An arginine, long and positively charged, stands on a strand of the target, a DWNN domain-containing protein from Anthemideae. The binder is a nanobody, numbered sequentially along its chain. All structures and changes in binding here are predicted, not measured.

Target sequence: MSIRFKFKSVIEFETLDIGRKPYISIGEVRSRIMNVKKLDNVFRKDSDLVLYDAVTGLEYGDDMFQIPTGSSLIVKRVPVEVASSAM

Starting nanobody: QVQLVESGGGLVQAGGSLRLSCAASGYTFSIDFMGWYRQAPGKERELVAGIDLELGSTYYADSVKGRFTISRDNAKNTVYLQMNSLKPEDTAVYYCAALTLGPGSDLYWGQGTQVTVSS

Folding the sequences together gives this model.
Amino acid sequence: MSIRFKFKSVIEFETLDIGRKPYISIGEVRSRIMNVKKLDNVFRKDSDLVLYDAVTGLEYGDDMFQIPTGSSLIVKRVPVEVASSAM
Amino acid sequence: QVQLVESGGGLVQAGGSLRLSCAASGYTFSIDFMGWYRQAPGKERELVAGIDLELGSTYYADSVKGRFTISRDNAKNTVYLQMNSLKPEDTAVYYCAALTLGPGSDLYWGQGTQVTVSS
């Protein structure tokens, strides 16, 4: 079972394997994308990704929200605040 | 296959400056991030400075903030690290890194260049 995703600047969707799960939370999808794309090696802020439904454009703001297998997502990177990077 | 070519390392007196360069080649989709890591003897490799090539955002380790500046030349997929007010504790091997986000993406590393700051 899988979720499809792409970054906004990327042309092709790719697959995130979710094993035998019929659905997955938005928070878990975000964390898995960070890990699979090695973004956790570049940034220390796990919340730098915003997920959107690829068909409707709905922004997923609730990490506990469940999406079914076969969903397609657009992943957008959020600009890191200049003041935050000073922390 | 991304290849990273680093240059600009060397020996410099404390208080001095060096400019590192990293040119990326051999890729089939855009590079999304480039940055500099360093590794001193007996320490783990740490991120020193990075730049998001899509967003233009920059990131600095606290230990180098105000002294180091990362910049880019978009025409050449090249990034620079300007290192000013160098201290002996900046002595390390400096590695360029590049990240691609497309399918089959990975984090790519250069060979490393030695920076040695003498007192």
């Amino acid at each position: 079972m899988s979720i499809r995703f792409k970054f906004k600047s990327v042309i092709e969707f790719e697959t995130l394997d979710i094993g035998r799960k019929p659905y997955i939370s938005i928070g878990e999808v975000r964390s898995r994308i960070m890990n699979v794309k090695k973004l956790d090696n570049v940034f220390r802020k796990d919340s730098d990704l915003v997920l959107y439904d690829a068909v409707t454009g709905l922004e997923y703001g609730d990490d506990m929200f469940q999406i079914p297998t076969g969903s397609s997502l657009i992943v957008k990177r959020v600009p890191v605040e200049v003041a935050s990077s000073a922390m | 296959q991304v290849q990273l070519v680093e240059s600009g390392g060397g020996l410099v007196q404390a208080g001095g400056s060096l400019r590192l360069s990293c040119a990326a080649s051999g890729y089939t989709f855009s590079i999304d991030f480039m940055g500099w890591y360093r590794q001193a003897p007996g320490k783990e490799r740490e991120l020193v400075a990075g730049i998001d090539l899509e967003l233009g955002s920059t990131y600095y380790a606290d230990s180098v903030k105000g002294r180091f500046t990362i910049s880019r030349d978009n025409a050449k997929n090249t990034v620079y690290l300007q290192m000013n007010s160098l201290k002996p504790e900046d002595t390390a091997v400096y590695y360029c890194a590049a990240l691609t986000l497309g399918p089959g993406s990975d984090l790519y590393w250069g060979q490393g260049t030695q920076v040695t700051v003498s007192s």

## Mutant 1

Does S57D+L99V damage the interface?

Prediction: Yes, binding likely suffers. The mutations add an acid to CDR2 and shorten a CDR3 side chain. Neither this mutant nor the starting design docks reliably, so contacts cannot explain the loss.

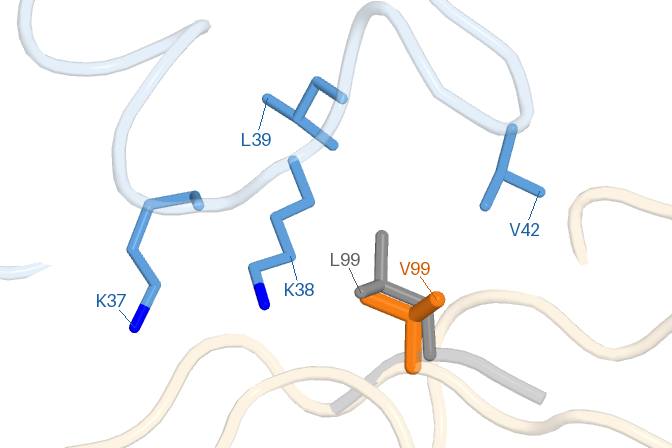
L99V near target Lys38 and Val42, with the old side chain gray, the new one orange and target residues blue. Throughout, dashed lines are the polar contacts of just the one model drawn; a bond that most other predictions lack is treated as absent in the text.

## Mutant 2

Does F33A+L55I make a better or a worse binder?

Prediction: Neither; it should stay comparable. CDR1 loses an aromatic ring and a CDR2 leucine is reshaped, with the docking still uncertain.

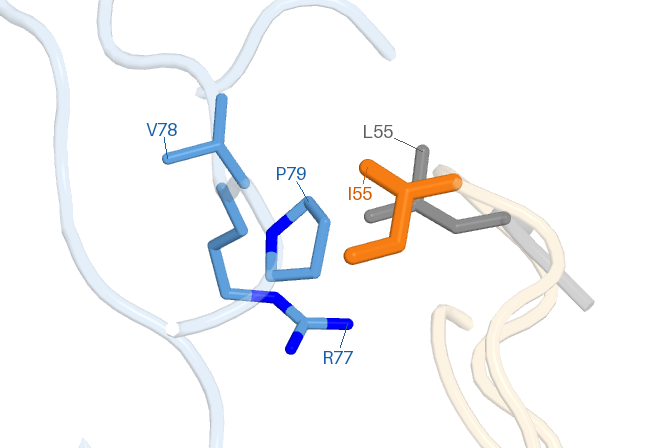
L55I near target Arg77, Val78 and Pro79.

## Mutant 3

Could D32E+D52T cost the binder some grip?

Prediction: Yes, the modelled grip loosens. A CDR1 acid lengthens and a CDR2 acid is removed, but no dependable contacts show which matters.

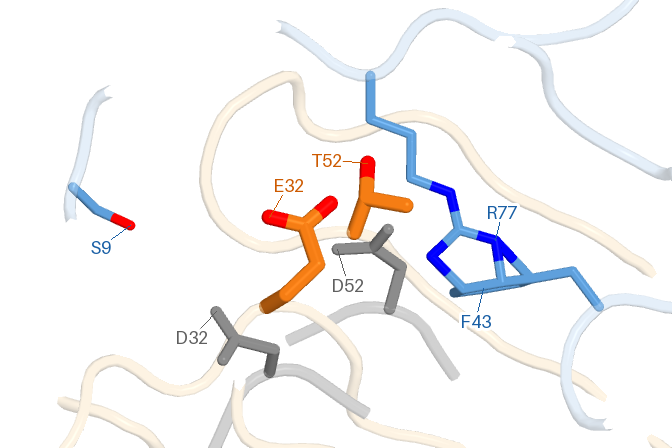
D32E+D52T near target Ser9, Phe43 and Arg77.

## Mutant 4

What is the binding outcome of Y59L+L101R?

Prediction: Impaired binding is expected. CDR2 gives up a ring and CDR3 gains a positive charge. The binding mode remains unresolved.

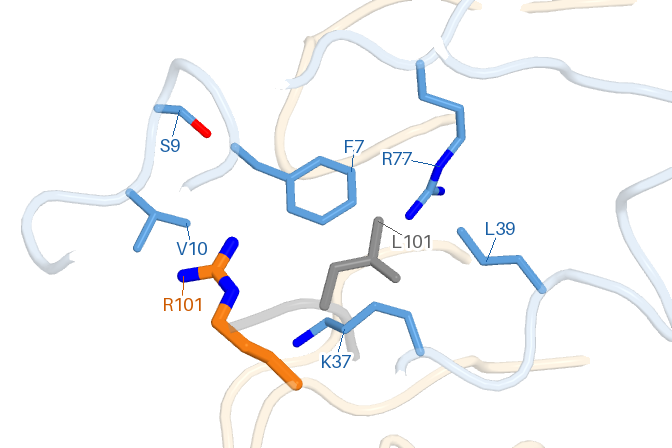
L101R near target Phe7, Lys37, Leu39 and Arg77.

## Mutant 5

Might F33R+L99W bind more poorly?

Prediction: No; binding should be similar. A charge in CDR1 and extra bulk in CDR3 still leave the nanobody without a clear placement.

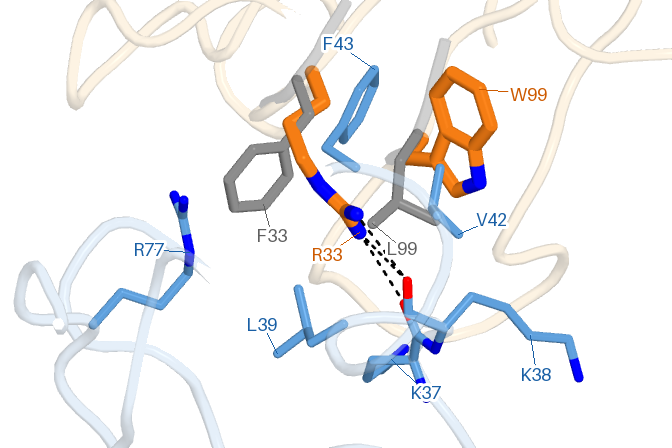
F33R+L99W near target Lys38, Phe43 and Arg77.

## Mutant 6

Does F33E+L99D give better affinity than the running best?

Prediction: No, computed affinity is poorer. Acids replace the same two hydrophobic residues. Carboxylates are costly to bury, but without a trustworthy complex that explanation is a guess.

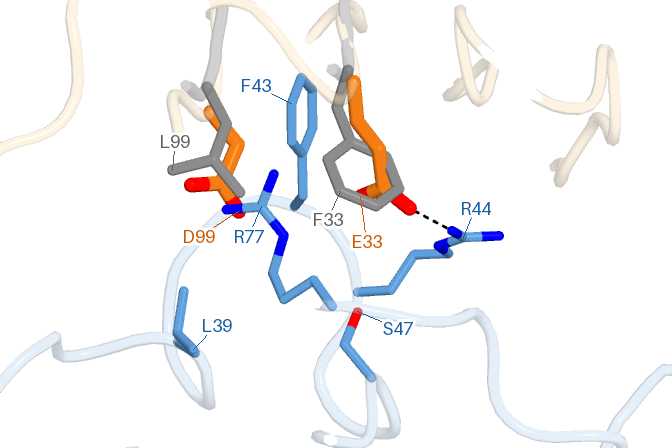
F33E+L99D near target Phe43, Arg44 and Arg77, with the old binder laid onto the new pose.

## Mutant 7

Does E54L+D106Y harm the interface?

Prediction: Yes, binding likely suffers. CDR2 and CDR3 each trade an acid for a more hydrophobic residue, and no reliable contacts reveal the cause.

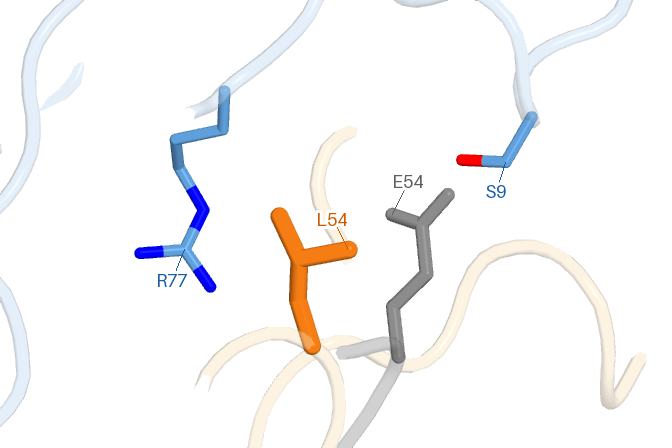
E54L near target Ser9 and Arg77.

## Mutant 8

Is Y59W+L101W a better or a worse binder?

Prediction: Neither; it is modelled as comparable. Large rings in CDR2 and CDR3 do not settle the docking.

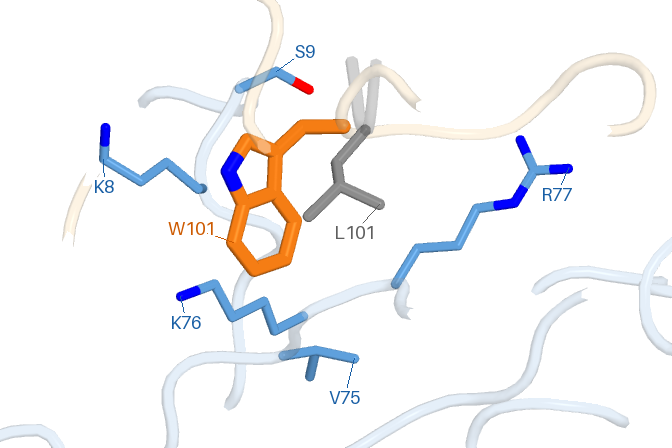
L101W near target Lys8, Ser9 and Arg77, with the old binder laid onto the new pose.

## Mutant 9

Could P103I+D106E weaken the binder's grip?

Prediction: Yes, the grip is expected to loosen. CDR3 loses a rigid proline and gains a longer acid, with no credible pose to explain the result. The starting design remains the running best.

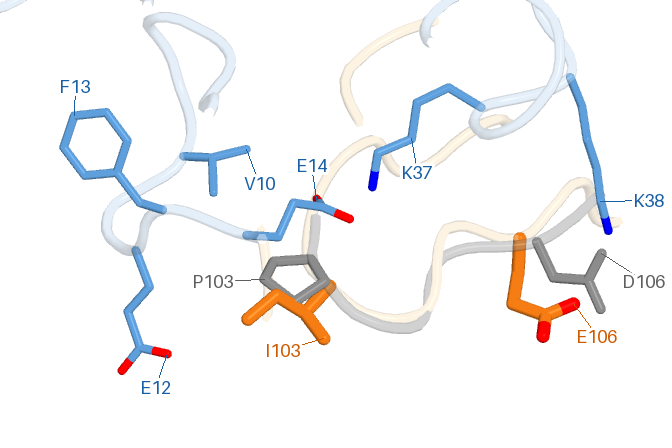
P103I+D106E near target Glu14, Lys37 and Lys38.

## Mutant 10

What does D106N do to binding?

Prediction: Improved binding is expected. A well-defined complex appears, in which Asn106 of CDR3 hydrogen-bonds to target Lys38 and to the backbone of target Lys37. Asparagine is about the size of aspartate but can donate hydrogen bonds as well as accept them, which may suit this spot. D106N is carried forward.

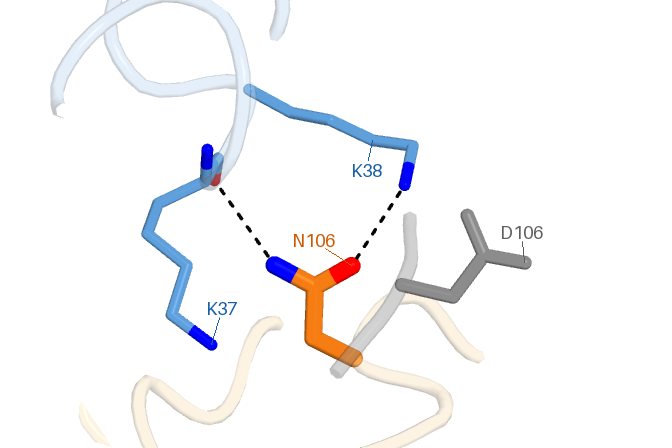
D106N near target Lys37 and Lys38.

## Mutant 11

Might Y59F+N106Y bind more poorly?

Prediction: Yes, far poorer binding is expected, and the defined pose is lost. In the running best, Tyr59 of CDR2 rests against target Arg44 while Asn106 makes its hydrogen bonds. Losing the amide is a plausible cause, although the missing Tyr59 hydroxyl could contribute.

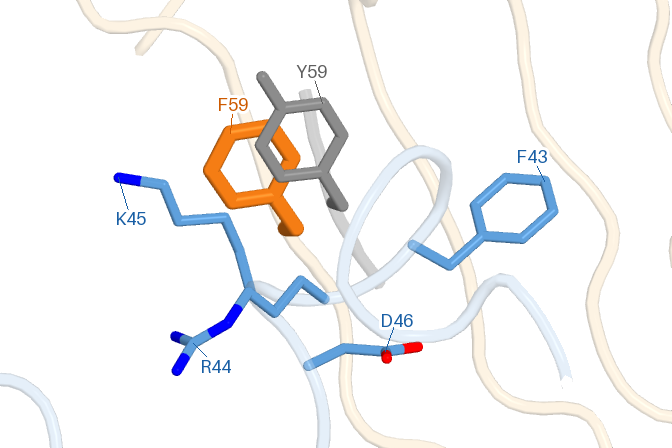
Y59F near target Phe43, Arg44 and Asp46.

## Mutant 12

Does D32E+N106L improve on the running best's affinity?

Prediction: No, computed affinity is far poorer, and the docking becomes uncertain. The binder's Asp32 hydrogen-bonds to target Ser9 and forms a salt bridge with target Arg77, and a longer acid may fit badly there. Leucine also cannot reproduce the side-chain hydrogen bonds of binder Asn106. Either mutation could be responsible.

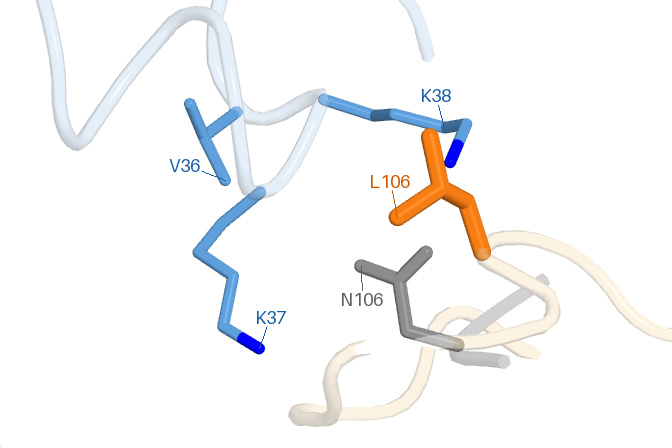
N106L near target Val36, Lys37 and Lys38, with the mutant laid onto the earlier design's pose.

## Mutant 13

Does S30Y+F33H damage the interface?

Prediction: No, it likely benefits binding greatly. In CDR1, Ser30 has no lasting contact, whereas Tyr30 reaches target Val10. The binder's Phe33 lies against target Leu39, Phe43 and Arg77; His33 keeps Phe43 and both touches and hydrogen-bonds to target Asp46. A polar ring seems suited to this border between aromatic and acidic residues, though neither mutation is tested alone.

Elsewhere, binder Leu99 and Asn106 settle against target Lys38 and Lys37, respectively. Binder Leu55 leaves target Val78, binder Leu101 leaves target Arg77, and binder Asp52 comes close to the like-charged target Asp46. Both mutations are carried forward.

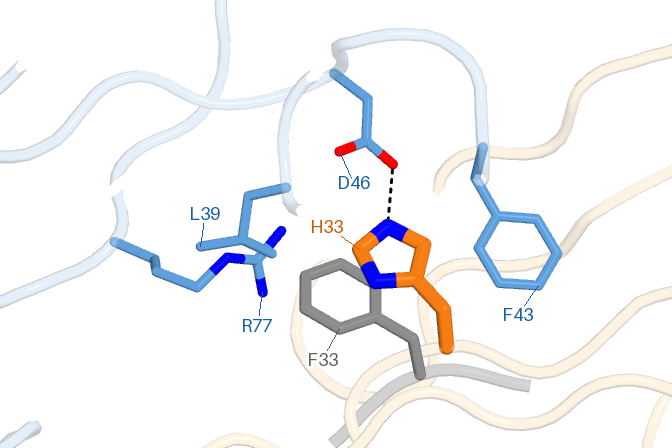
F33H near target Leu39, Phe43, Asp46 and Arg77.

## Mutant 14

Does Y30F+L107R make a better or a worse binder?

Prediction: A far worse binder, by computation, with no dependable pose. In the running best, Tyr30 touches target Val10, and Leu107 of CDR3 lies against target Lys38 and Val42. Arginine would bring positive charge beside that lysine, a plausible penalty, but its effect cannot be separated from losing the tyrosine hydroxyl.

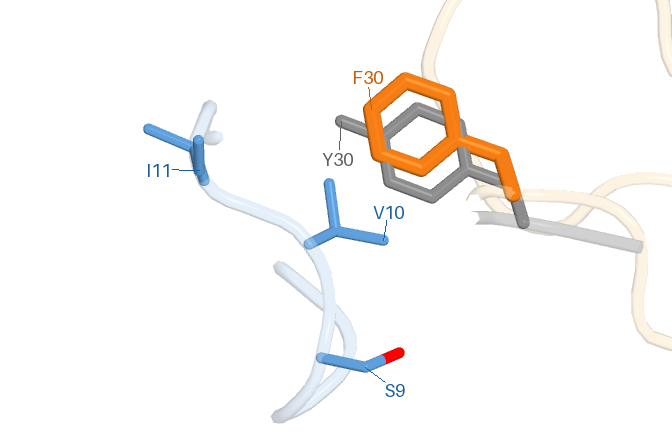
Y30F near target Ser9, Val10 and Ile11.

## Mutant 15

Could D52G+G102S cost the binder some grip?

Prediction: Yes, the modelled grip loosens. Glycine at binder position 52 removes the like-charge pairing with target Asp46, which it now only grazes, but also removes a salt bridge to target Arg77. In CDR3, Ser102 touches target Val10 and lacks Gly102's backbone hydrogen bond to target Lys37.

CDR2 gains contacts with target Asp46, Ser47 and Arg77, while binder Tyr30, Asp32 and Tyr37 lose packing against target Val10, Arg77 and Val42, respectively. The losses apparently outweigh the gains.

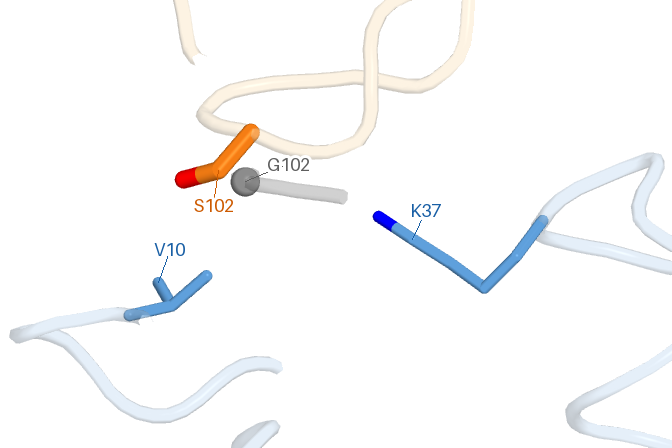
G102S near target Val10 and Lys37.

## Mutant 16

What is the binding outcome of L55W+S105N?

Prediction: Improved binding is expected. Leu55 of CDR2 touches target Arg77 and Pro79; the broader Trp55 keeps both and adds target Asp46, Ser47 and Val78. Binder Tyr30 also gains a hydrogen bond to the backbone of target Ile11. CDR3 position 105 makes no stable contact before or after, so tryptophan is the likelier contributor, though it is not tested alone. Both mutations are kept.

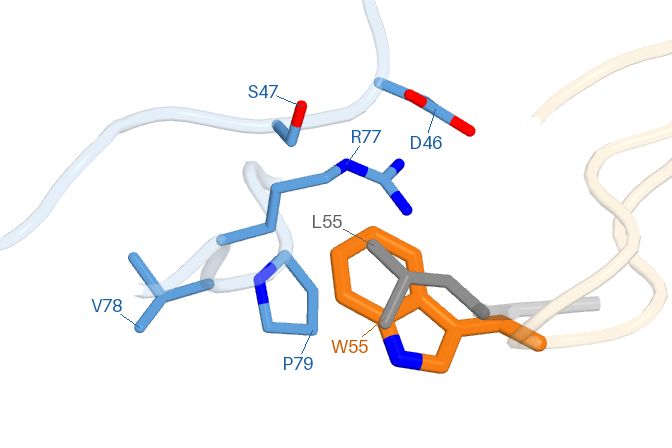
L55W near target Asp46, Ser47, Arg77, Val78 and Pro79.

## What the target wants

The best design overall carries S30Y+F33H+L55W+S105N+D106N. It has a confidently modelled interface and is predicted to bind far better than the start.

Final nanobody: QVQLVESGGGLVQAGGSLRLSCAASGYTFYIDHMGWYRQAPGKERELVAGIDLEWGSTYYADSVKGRFTISRDNAKNTVYLQMNSLKPEDTAVYYCAALTLGPGNNLYWGQGTQVTVSS

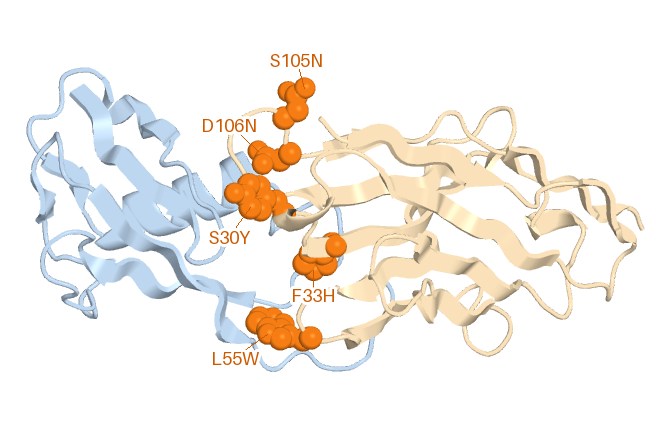
The whole final complex, with the target pale blue, the binder pale orange and side chains that differ from the start as orange spheres.

The predictions favor surrounding target Arg77 with acids at binder positions 32, 52 and 54, each forming a salt bridge, and a broad ring at 55. They favor a polar ring at binder position 33 between target Phe43 and Asp46, and tyrosine at 30 beside target Val10 and Ile11. The binder's Tyr37, Leu47, Tyr59, Leu99 and Leu107 supply hydrophobic cover along the target loop from Lys38 to Arg44.

Near target Lys37, the predictions favor backbone hydrogen bonds from binder Leu101 and Gly102, and a small neutral amide at 106. Asparagine there is the only mutation shown to help by itself, although in the final model it simply rests against Lys37.

They lean against replacing that asparagine with tyrosine or leucine, lengthening binder Asp32, removing binder Asp52, or placing arginine at binder positions 101 or 107. Each of these cautions comes from paired mutations, so the individual blame is uncertain.